# An antibody against a helix and loop of cytidine deaminase

The antibody covers one helical face of a Bacillota cytidine deaminase, along with a neighboring loop. None of the binding outcomes here has been measured; they are estimates computed from predicted structures.

Target sequence: MESKLKKELIVKAAEARLKARAFSGFHVGAALMTVSGEVFTGCNVEIQSTLSSICAERCAIVKAVSEGYTDFVAIVVVSDAEHPVSPCGFCRQYLIDFNPDMEVVMANVDGSEVLSMTAGELMPRAFVGSGRD

Starting heavy and light variable domains: VH: QVQLQESGPGLVKPSETLSLTCTVSGGSIKDYFYSWIRQPPGKGLEWIGYIYSSGIAFYNPSLRSRVTISVDTSKNQFSLKLSSVTAADTAVYYCARDDLLASRGGGRTDIWGQGTMVTVSS VL: DIQMTQSPSSLSASVGDRVTITCQASQDIKKDLNWYQQKPGKAPKLLIYDATKLQTGVPSRFSGSGSGTDFTFTISSLQPEDIATYYCQQDDNLIETFGLGTKVDIK

This is the structural model for those sequences.
Amino acid sequence: MESKLKKELIVKAAEARLKARAFSGFHVGAALMTVSGEVFTGCNVEIQSTLSSICAERCAIVKAVSEGYTDFVAIVVVSDAEHPVSPCGFCRQYLIDFNPDMEVVMANVDGSEVLSMTAGELMPRAFVGSGRD
Amino acid sequence: QVQLQESGPGLVKPSETLSLTCTVSGGSIKDYFYSWIRQPPGKGLEWIGYIYSSGIAFYNPSLRSRVTISVDTSKNQFSLKLSSVTAADTAVYYCARDDLLASRGGGRTDIWGQGTMVTVSS
Amino acid sequence: DIQMTQSPSSLSASVGDRVTITCQASQDIKKDLNWYQQKPGKAPKLLIYDATKLQTGVPSRFSGSGSGTDFTFTISSLQPEDIATYYCQQDDNLIETFGLGTKVDIK
């Protein structure tokens, strides 16, 4: 994606991160963009059982799907870790199921590192359902 | 007509904190990026950092450990704090507004303050 | 960090001459390069953005070209009011970098 758009999505993800309910102290924000340019943000929502917590990426995806949008072209993920953090396995499967060519941008909060790759590159040899594309 | 004006002490002692304010007049501070740039006497421009009006900031890596940029939308101001200053921090300090958001479209806006000299001296 | 190498550091030319200034980025910055003019005692002024786009109100004798790592700024016919220092600046990532500047004088 164009640099100015990437910067805009990084800012939106960084803003969403500030709303995270992260008892662990690890805050993540996401900004998901549709083919028509709509942007949906999400943040990680932690409960006392970490297995039941919801990642920022999935919060953004379920928000978008609940509003009738399924054609995703990019997602930006910003965390307060020292280095950019990749989506977890659950989130990678969500991303590739919607669009294996989706651009996934991963940044740390101070902007010193920005990584970009496709959803397909994040999950090589991903499970493909029975006879689906 | 939006205008930016730097203000703050022109003299700062070594090891202390340099503190500057940029006041935005003739328009709202919201929905823009705001930058601090400095220029040592006789030398080139050095980007310090920028902040979006929501408070999201990005900094020059060489200064990141000593710099904080903040915004106060109620006062239509943004500020710079640079800690542990030395003579190397003597410079003219500029504030600027930039339209970095792709969603705005059209041409780029480029508005600078007049600059303020800050001298770091015993 | 992305380093910007700007050449030359200074030049002198006659009124009407074509002036060329170059910037080289240490990595691919696409078209995320801007050119600024700074006259003595004044704040910088944006002339060219996105490598090639002329800022509103800037005379057409100023132009920019290039992409990737190699960029050129041109004044097609130098005028007396163009005495200034010119800076390139990259904004490809969240971190911005200025070149060291080129001082342009008239003979």

The target's helical surface runs from Ser3, Lys4 and Lys7, past Glu8, Ile10 and Val11, to Ala14, Glu15 and Leu18. The loop contributes Asp110, Gly111 and Ser112. Antibody residues are labeled heavy or light and numbered sequentially along each chain; unlabeled residues belong to the target. Each mutant is made from, and compared with, the template, the best design so far.

## Light CDR3 and the heavy loops

Light aspartate 91 to phenylalanine is predicted to diminish binding. The aspartate makes a backbone hydrogen bond with Lys7, whereas the phenylalanine makes one with Ser3 and lies against Lys4. Removing a negative charge beside two lysines may cost more than the ring returns.

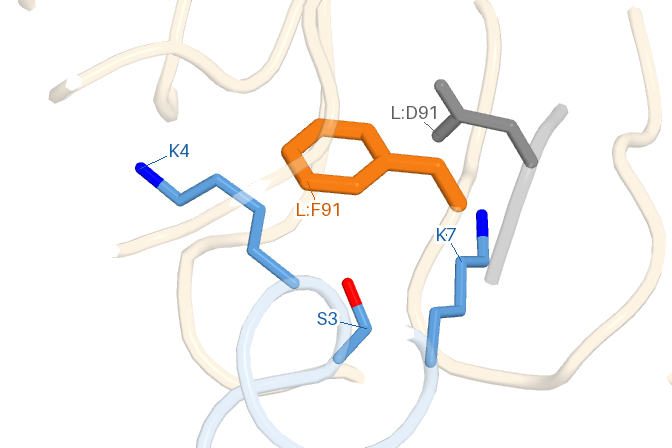
Light aspartate 91 to phenylalanine near Ser3, Lys4 and Lys7, with the old side chain gray, the new one orange and the target blue. The close-ups each come from a single predicted structure, whose polar contacts are dashed; only those that persist from model to model count as bonds in the text.

With heavy serine 54 to leucine, heavy leucine 101 to arginine and light leucine 94 to tyrosine, predicted binding is sharply reduced. The original residues touch Glu15, Glu8 and the Lys7–Ile10–Gly111 patch, respectively. The mutant cannot be placed reliably, so the cause is unresolved.

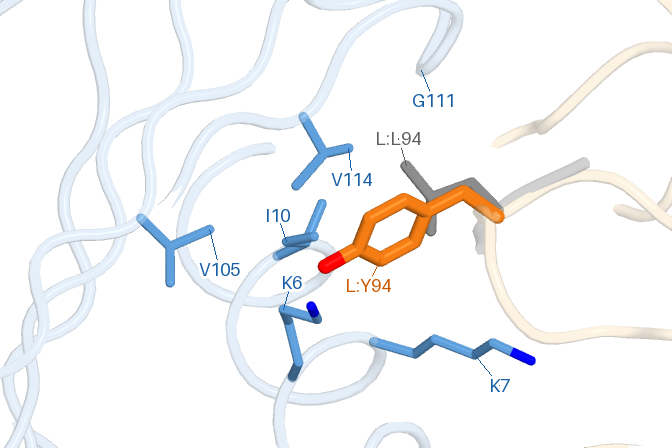
Light leucine 94 to tyrosine near Lys7, Ile10 and Gly111, laid onto the template's pose.

Combining heavy isoleucine 56 to leucine, heavy serine 103 to aspartate and light aspartate 91 to serine gives a mutant predicted to bind worse. The pose shifts, and the leucine reaches Leu18. Heavy 103 loses its hydrogen bonds to Glu8, plausibly because two acids repel, while light 91 keeps its backbone bond but loses its charge.

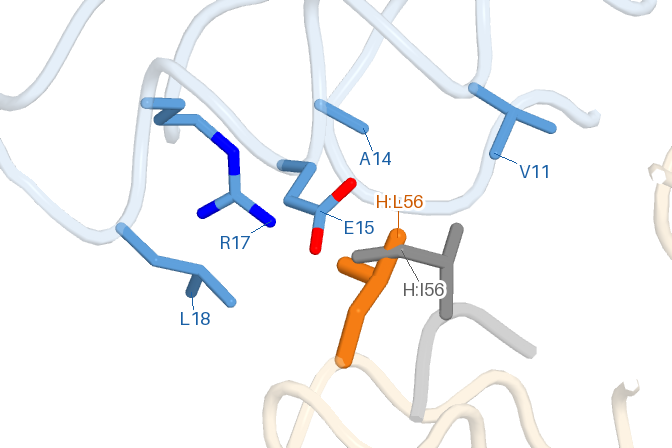
Heavy isoleucine 56 to leucine beside Ala14, Glu15 and Leu18.

## Heavy CDR2, between helix and loop

Heavy phenylalanine 58 to tyrosine is predicted to boost binding. Both rings rest on Asp110 and Gly111, so the contacts do not explain the gain, though a hydroxyl may suit this polar loop. This mutant becomes the template.

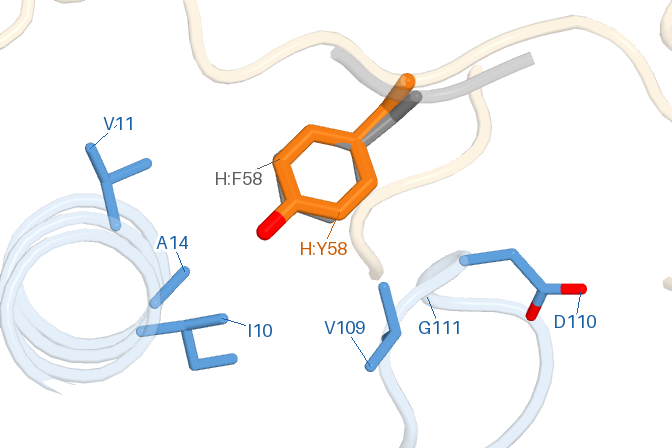
Heavy phenylalanine 58 to tyrosine beside Asp110 and Gly111.

Heavy isoleucine 56 to valine, heavy leucine 101 to aspartate and light aspartate 92 to tyrosine leave predicted binding essentially unchanged. The valine keeps Ala14 but loses Val11 and Glu15, and the new aspartate gains a backbone bond with Lys4 while sitting near the like-charged Glu8. The tyrosine trades a bond with Ser3 for contacts with Lys6 and Val114. Gains and losses may cancel, and the template stays.

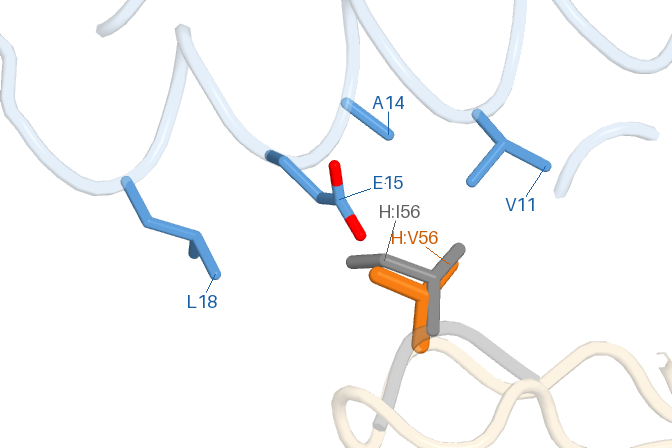
Heavy isoleucine 56 to valine near Val11, Ala14 and Glu15.

A mutant with heavy isoleucine 56 to tryptophan and heavy arginine 104 to asparagine is less likely to bind, by the model. Heavy 104 has no stable contact either way. The tryptophan leaves Val11, Ala14 and Glu15 for Ile10 and Gly111, and the shifted pose breaks the salt bridge from heavy Arg64 to Asp110. The ring may be too bulky for the original spot.

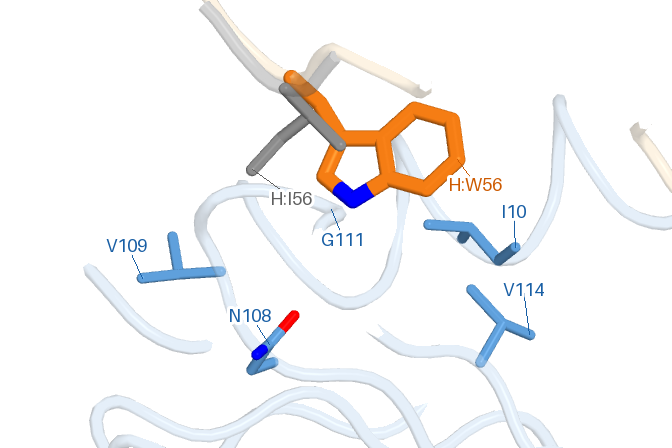
Heavy isoleucine 56 to tryptophan near Ile10 and Gly111, with the old binder laid onto the new pose.

## Around Lys7 and Gly111

Predicted binding is improved by light aspartate 92 to tyrosine, light asparagine 93 to serine and light isoleucine 95 to leucine. Position 92 gives up its backbone bond with Ser3, which now bonds to light Asp32. Light 93 and 95, previously marginal, gain a backbone bond with Lys7 and packing against Gly111 and Ser112, respectively. The credit cannot be divided, and all three enter the template.

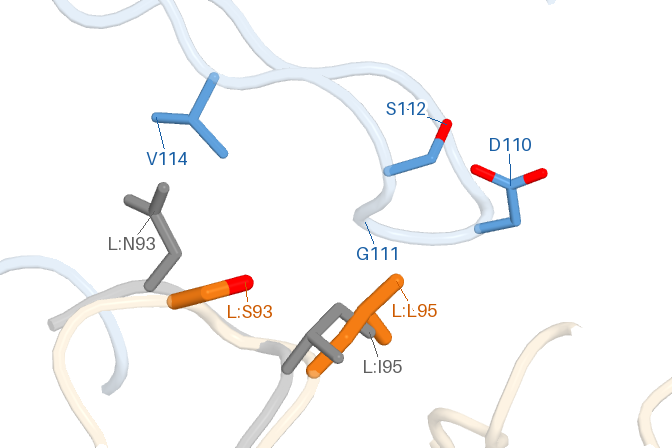
Light isoleucine 95 to leucine and light asparagine 93 to serine near Gly111, Ser112 and Val114.

Heavy tyrosine 58 to leucine, heavy leucine 100 to tryptophan and light leucine 94 to tyrosine are together predicted to diminish binding greatly. The tryptophan finds new contacts with Glu2, Leu5 and Glu8, but the pose moves. Heavy 58 loses Gly111, light 94 loses Lys7 and Ile10, and light Leu95 leaves the loop. Added contact in one place apparently cannot offset these losses.

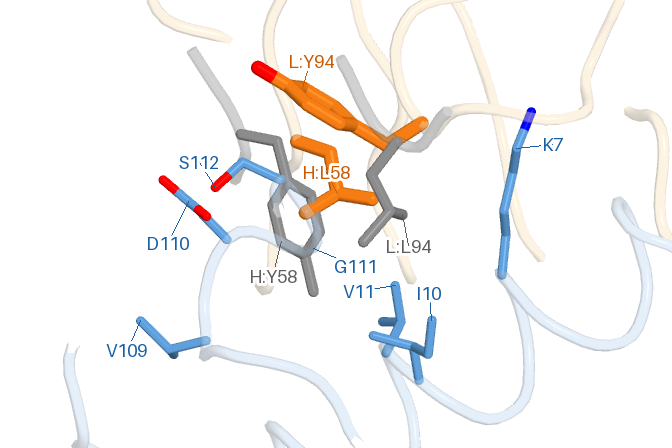
Light leucine 94 to tyrosine and heavy tyrosine 58 to leucine near Ile10, Val11, Asp110 and Gly111.

## Along the helix

With heavy tyrosine 52 to serine and heavy threonine 109 to serine, the antibody is predicted to bind better. Heavy 109 has no lasting contact before or after. Heavy 52 largely withdraws from Val11, while heavy Leu100 meets that residue and heavy Ala102 settles against Lys4 and Leu5. Removing the ring may let heavy CDR3 sit closer. Both mutations are carried forward.

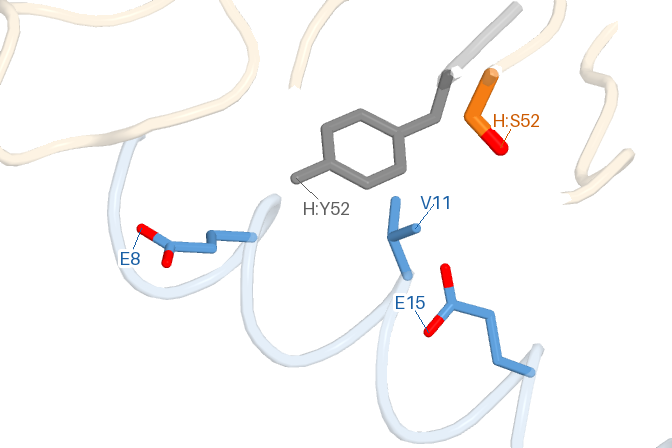
Heavy tyrosine 52 to serine near Glu8, Val11 and Glu15.

Heavy isoleucine 56 to valine and heavy leucine 101 to aspartate reduce predicted binding. The shorter valine loses Val11 and Leu18, and the aspartate puts a negative charge where leucine only grazed Glu8. This pair was neutral alongside the light 92 mutation, which may have masked its cost, though the template also differed.

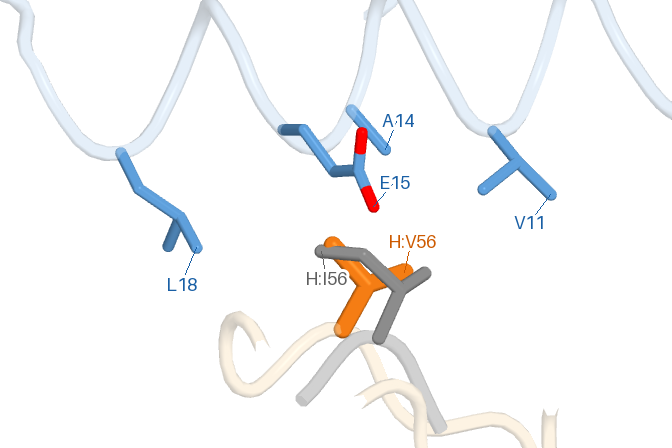
Heavy isoleucine 56 to valine beside Val11, Ala14, Glu15 and Leu18.

Heavy leucine 101 to arginine with light aspartate 91 to tryptophan is predicted to bind much worse. The arginine, like the leucine, only brushes Glu8. In this template light Asp91 and Asp32 both form salt bridges with Lys4, and both bridges vanish as the tryptophan covers Ser3 and Lys4. Lost charge pairing is a likely cause.

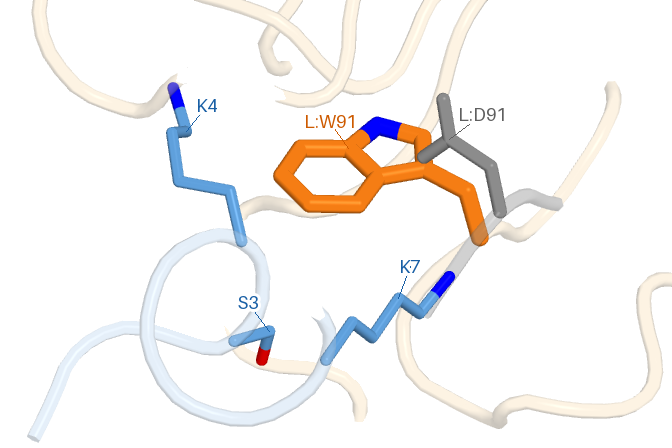
Light aspartate 91 to tryptophan beside Ser3, Lys4 and Lys7.

Heavy aspartate 31 to glycine, heavy leucine 100 to phenylalanine and light leucine 95 to phenylalanine make binding less likely, by the model. Heavy 31 stays out of contact, and light 95 keeps Gly111 and Ser112. Heavy 100 loses Val11 and heavy Ala102 loses its hold on the helix, suggesting that heavy CDR3 accommodates the ring poorly.

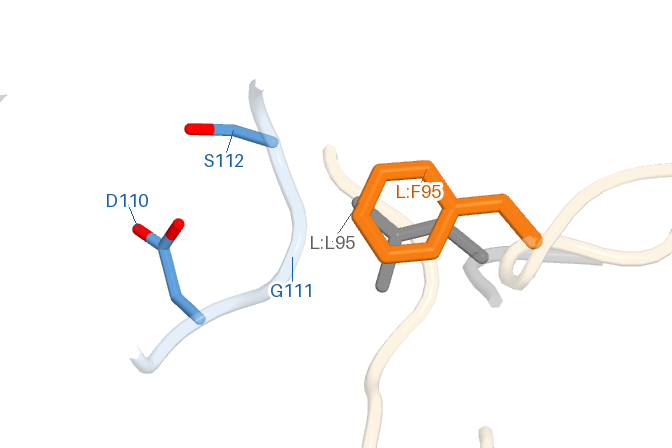
Light leucine 95 to phenylalanine beside Asp110, Gly111 and Ser112.

## Where Ile10 meets the loop

Light leucine 94 to arginine is predicted to diminish binding severely. The leucine lies against Lys7 and Ile10, whereas the mutant has no dependable pose. A long, positive side chain probably suits neither neighbor.

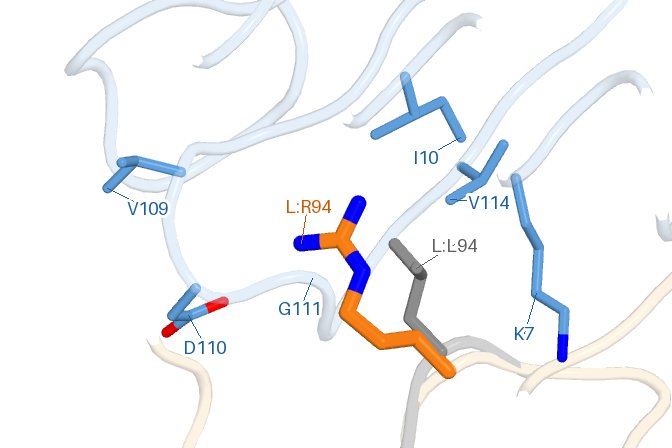
Light leucine 94 to arginine near Lys7 and Ile10, laid onto the template's pose.

After heavy tyrosine 58 to phenylalanine and light leucine 95 to valine, predicted binding is greatly reduced. The ring still touches Asp110 and Gly111, but the valine, presumably too short, loses Gly111 and Ser112. The missing hydroxyl may also contribute.

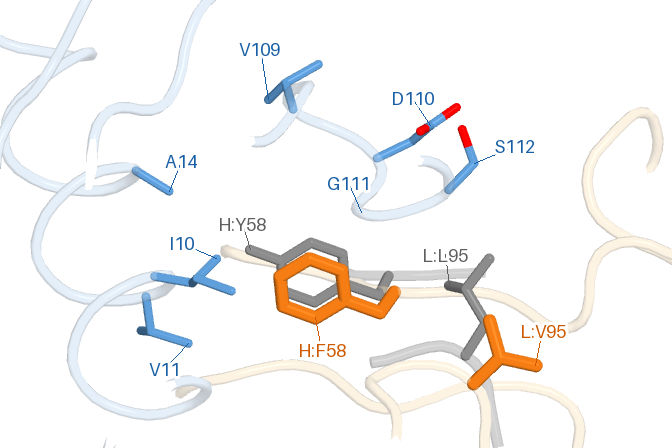
Heavy tyrosine 58 to phenylalanine and light leucine 95 to valine near Asp110, Gly111 and Ser112.

Heavy tyrosine 58 to arginine plus heavy glycine 106 to aspartate is far less likely to bind, by the model. The mutations remove the ring on Asp110 and Gly111 and a flexible residue skimming Lys4. Both new charges look complementary, yet no reliable pose emerges to show what happens.

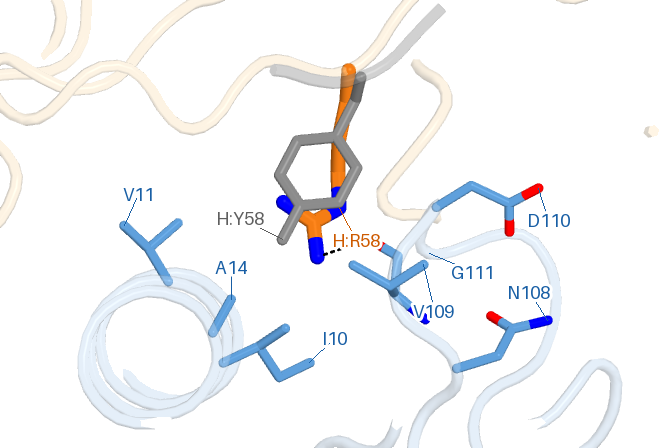
Heavy tyrosine 58 to arginine near Val109, Asp110 and Gly111.

For light leucine 94 to glutamate, predicted binding is strongly reduced. The glutamate still touches Lys7 and Ile10, adds Gly111, and light Glu96 gains a salt bridge with Lys7. However, heavy Leu100 and Ala102 lose their packing on the helix. With both charges disfavored, light 94 seems to need a nonpolar side chain.

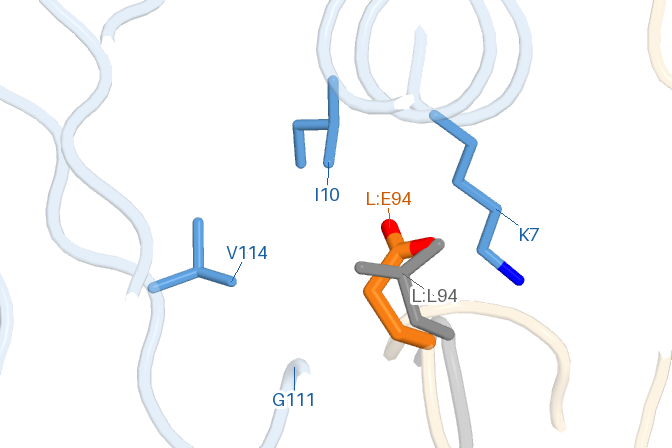
Light leucine 94 to glutamate beside Lys7, Ile10 and Gly111.

Heavy tyrosine 58 to phenylalanine with light tyrosine 92 to arginine is predicted to bind far worse. Heavy 58 keeps its loop contacts, but light 92 slips from Ser3, and light Asp32 and Asp91 lose their salt bridges with Lys4. The added positive charge may disturb that pairing, on top of the lost hydroxyl.

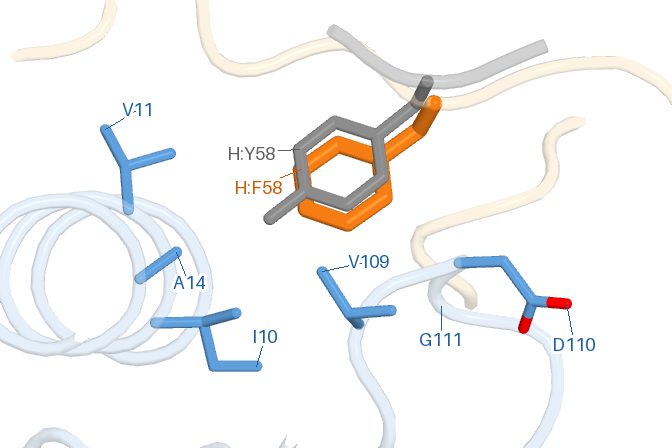
Heavy tyrosine 58 to phenylalanine beside Asp110 and Gly111.

## The interface as a whole

The best design carries heavy Ser52, Tyr58 and Ser109 with light Tyr92, Ser93 and Leu95. It is predicted to bind far better than the start, with a confidently modelled interface.

Final sequence: VH: QVQLQESGPGLVKPSETLSLTCTVSGGSIKDYFYSWIRQPPGKGLEWIGYISSSGIAYYNPSLRSRVTISVDTSKNQFSLKLSSVTAADTAVYYCARDDLLASRGGGRSDIWGQGTMVTVSS VL: DIQMTQSPSSLSASVGDRVTITCQASQDIKKDLNWYQQKPGKAPKLLIYDATKLQTGVPSRFSGSGSGTDFTFTISSLQPEDIATYYCQQDYSLLETFGLGTKVDIK

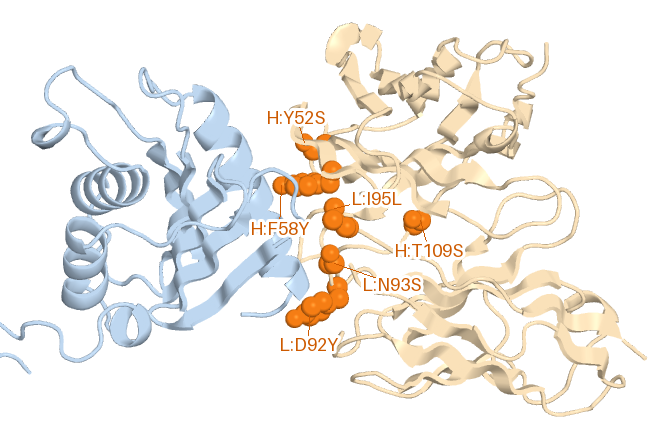
The final complex, with the target pale blue, the antibody pale orange and side chains that differ from the start as orange spheres.

The predictions favor acids around Lys4, supplied by light Asp32, Asp50 and Asp91, with backbone bonds to Lys7 from light 91 and 93. Along the helix they favor medium-sized aliphatic side chains: light Leu94 on Lys7 and Ile10, heavy Leu100 on Val11, and heavy Ile56 spanning Val11 to Leu18. Heavy Phe33 also covers Val11, heavy Ser54 bonds to Glu15, and a small residue at heavy 52 may leave useful room. At the loop, the favored arrangement has heavy Tyr58 over Asp110 and Gly111, light Leu95 on Gly111 and Ser112, and heavy Arg64 paired with Asp110.

Single mutations argue against a charge at light 94, phenylalanine at light 91 and dropping the hydroxyl at heavy 58. Less directly, the combined mutants suggest avoiding acids near Glu8, arginine at light 92, shorter side chains at heavy 56 or light 95, and large rings at heavy 56, heavy 100 or light 94.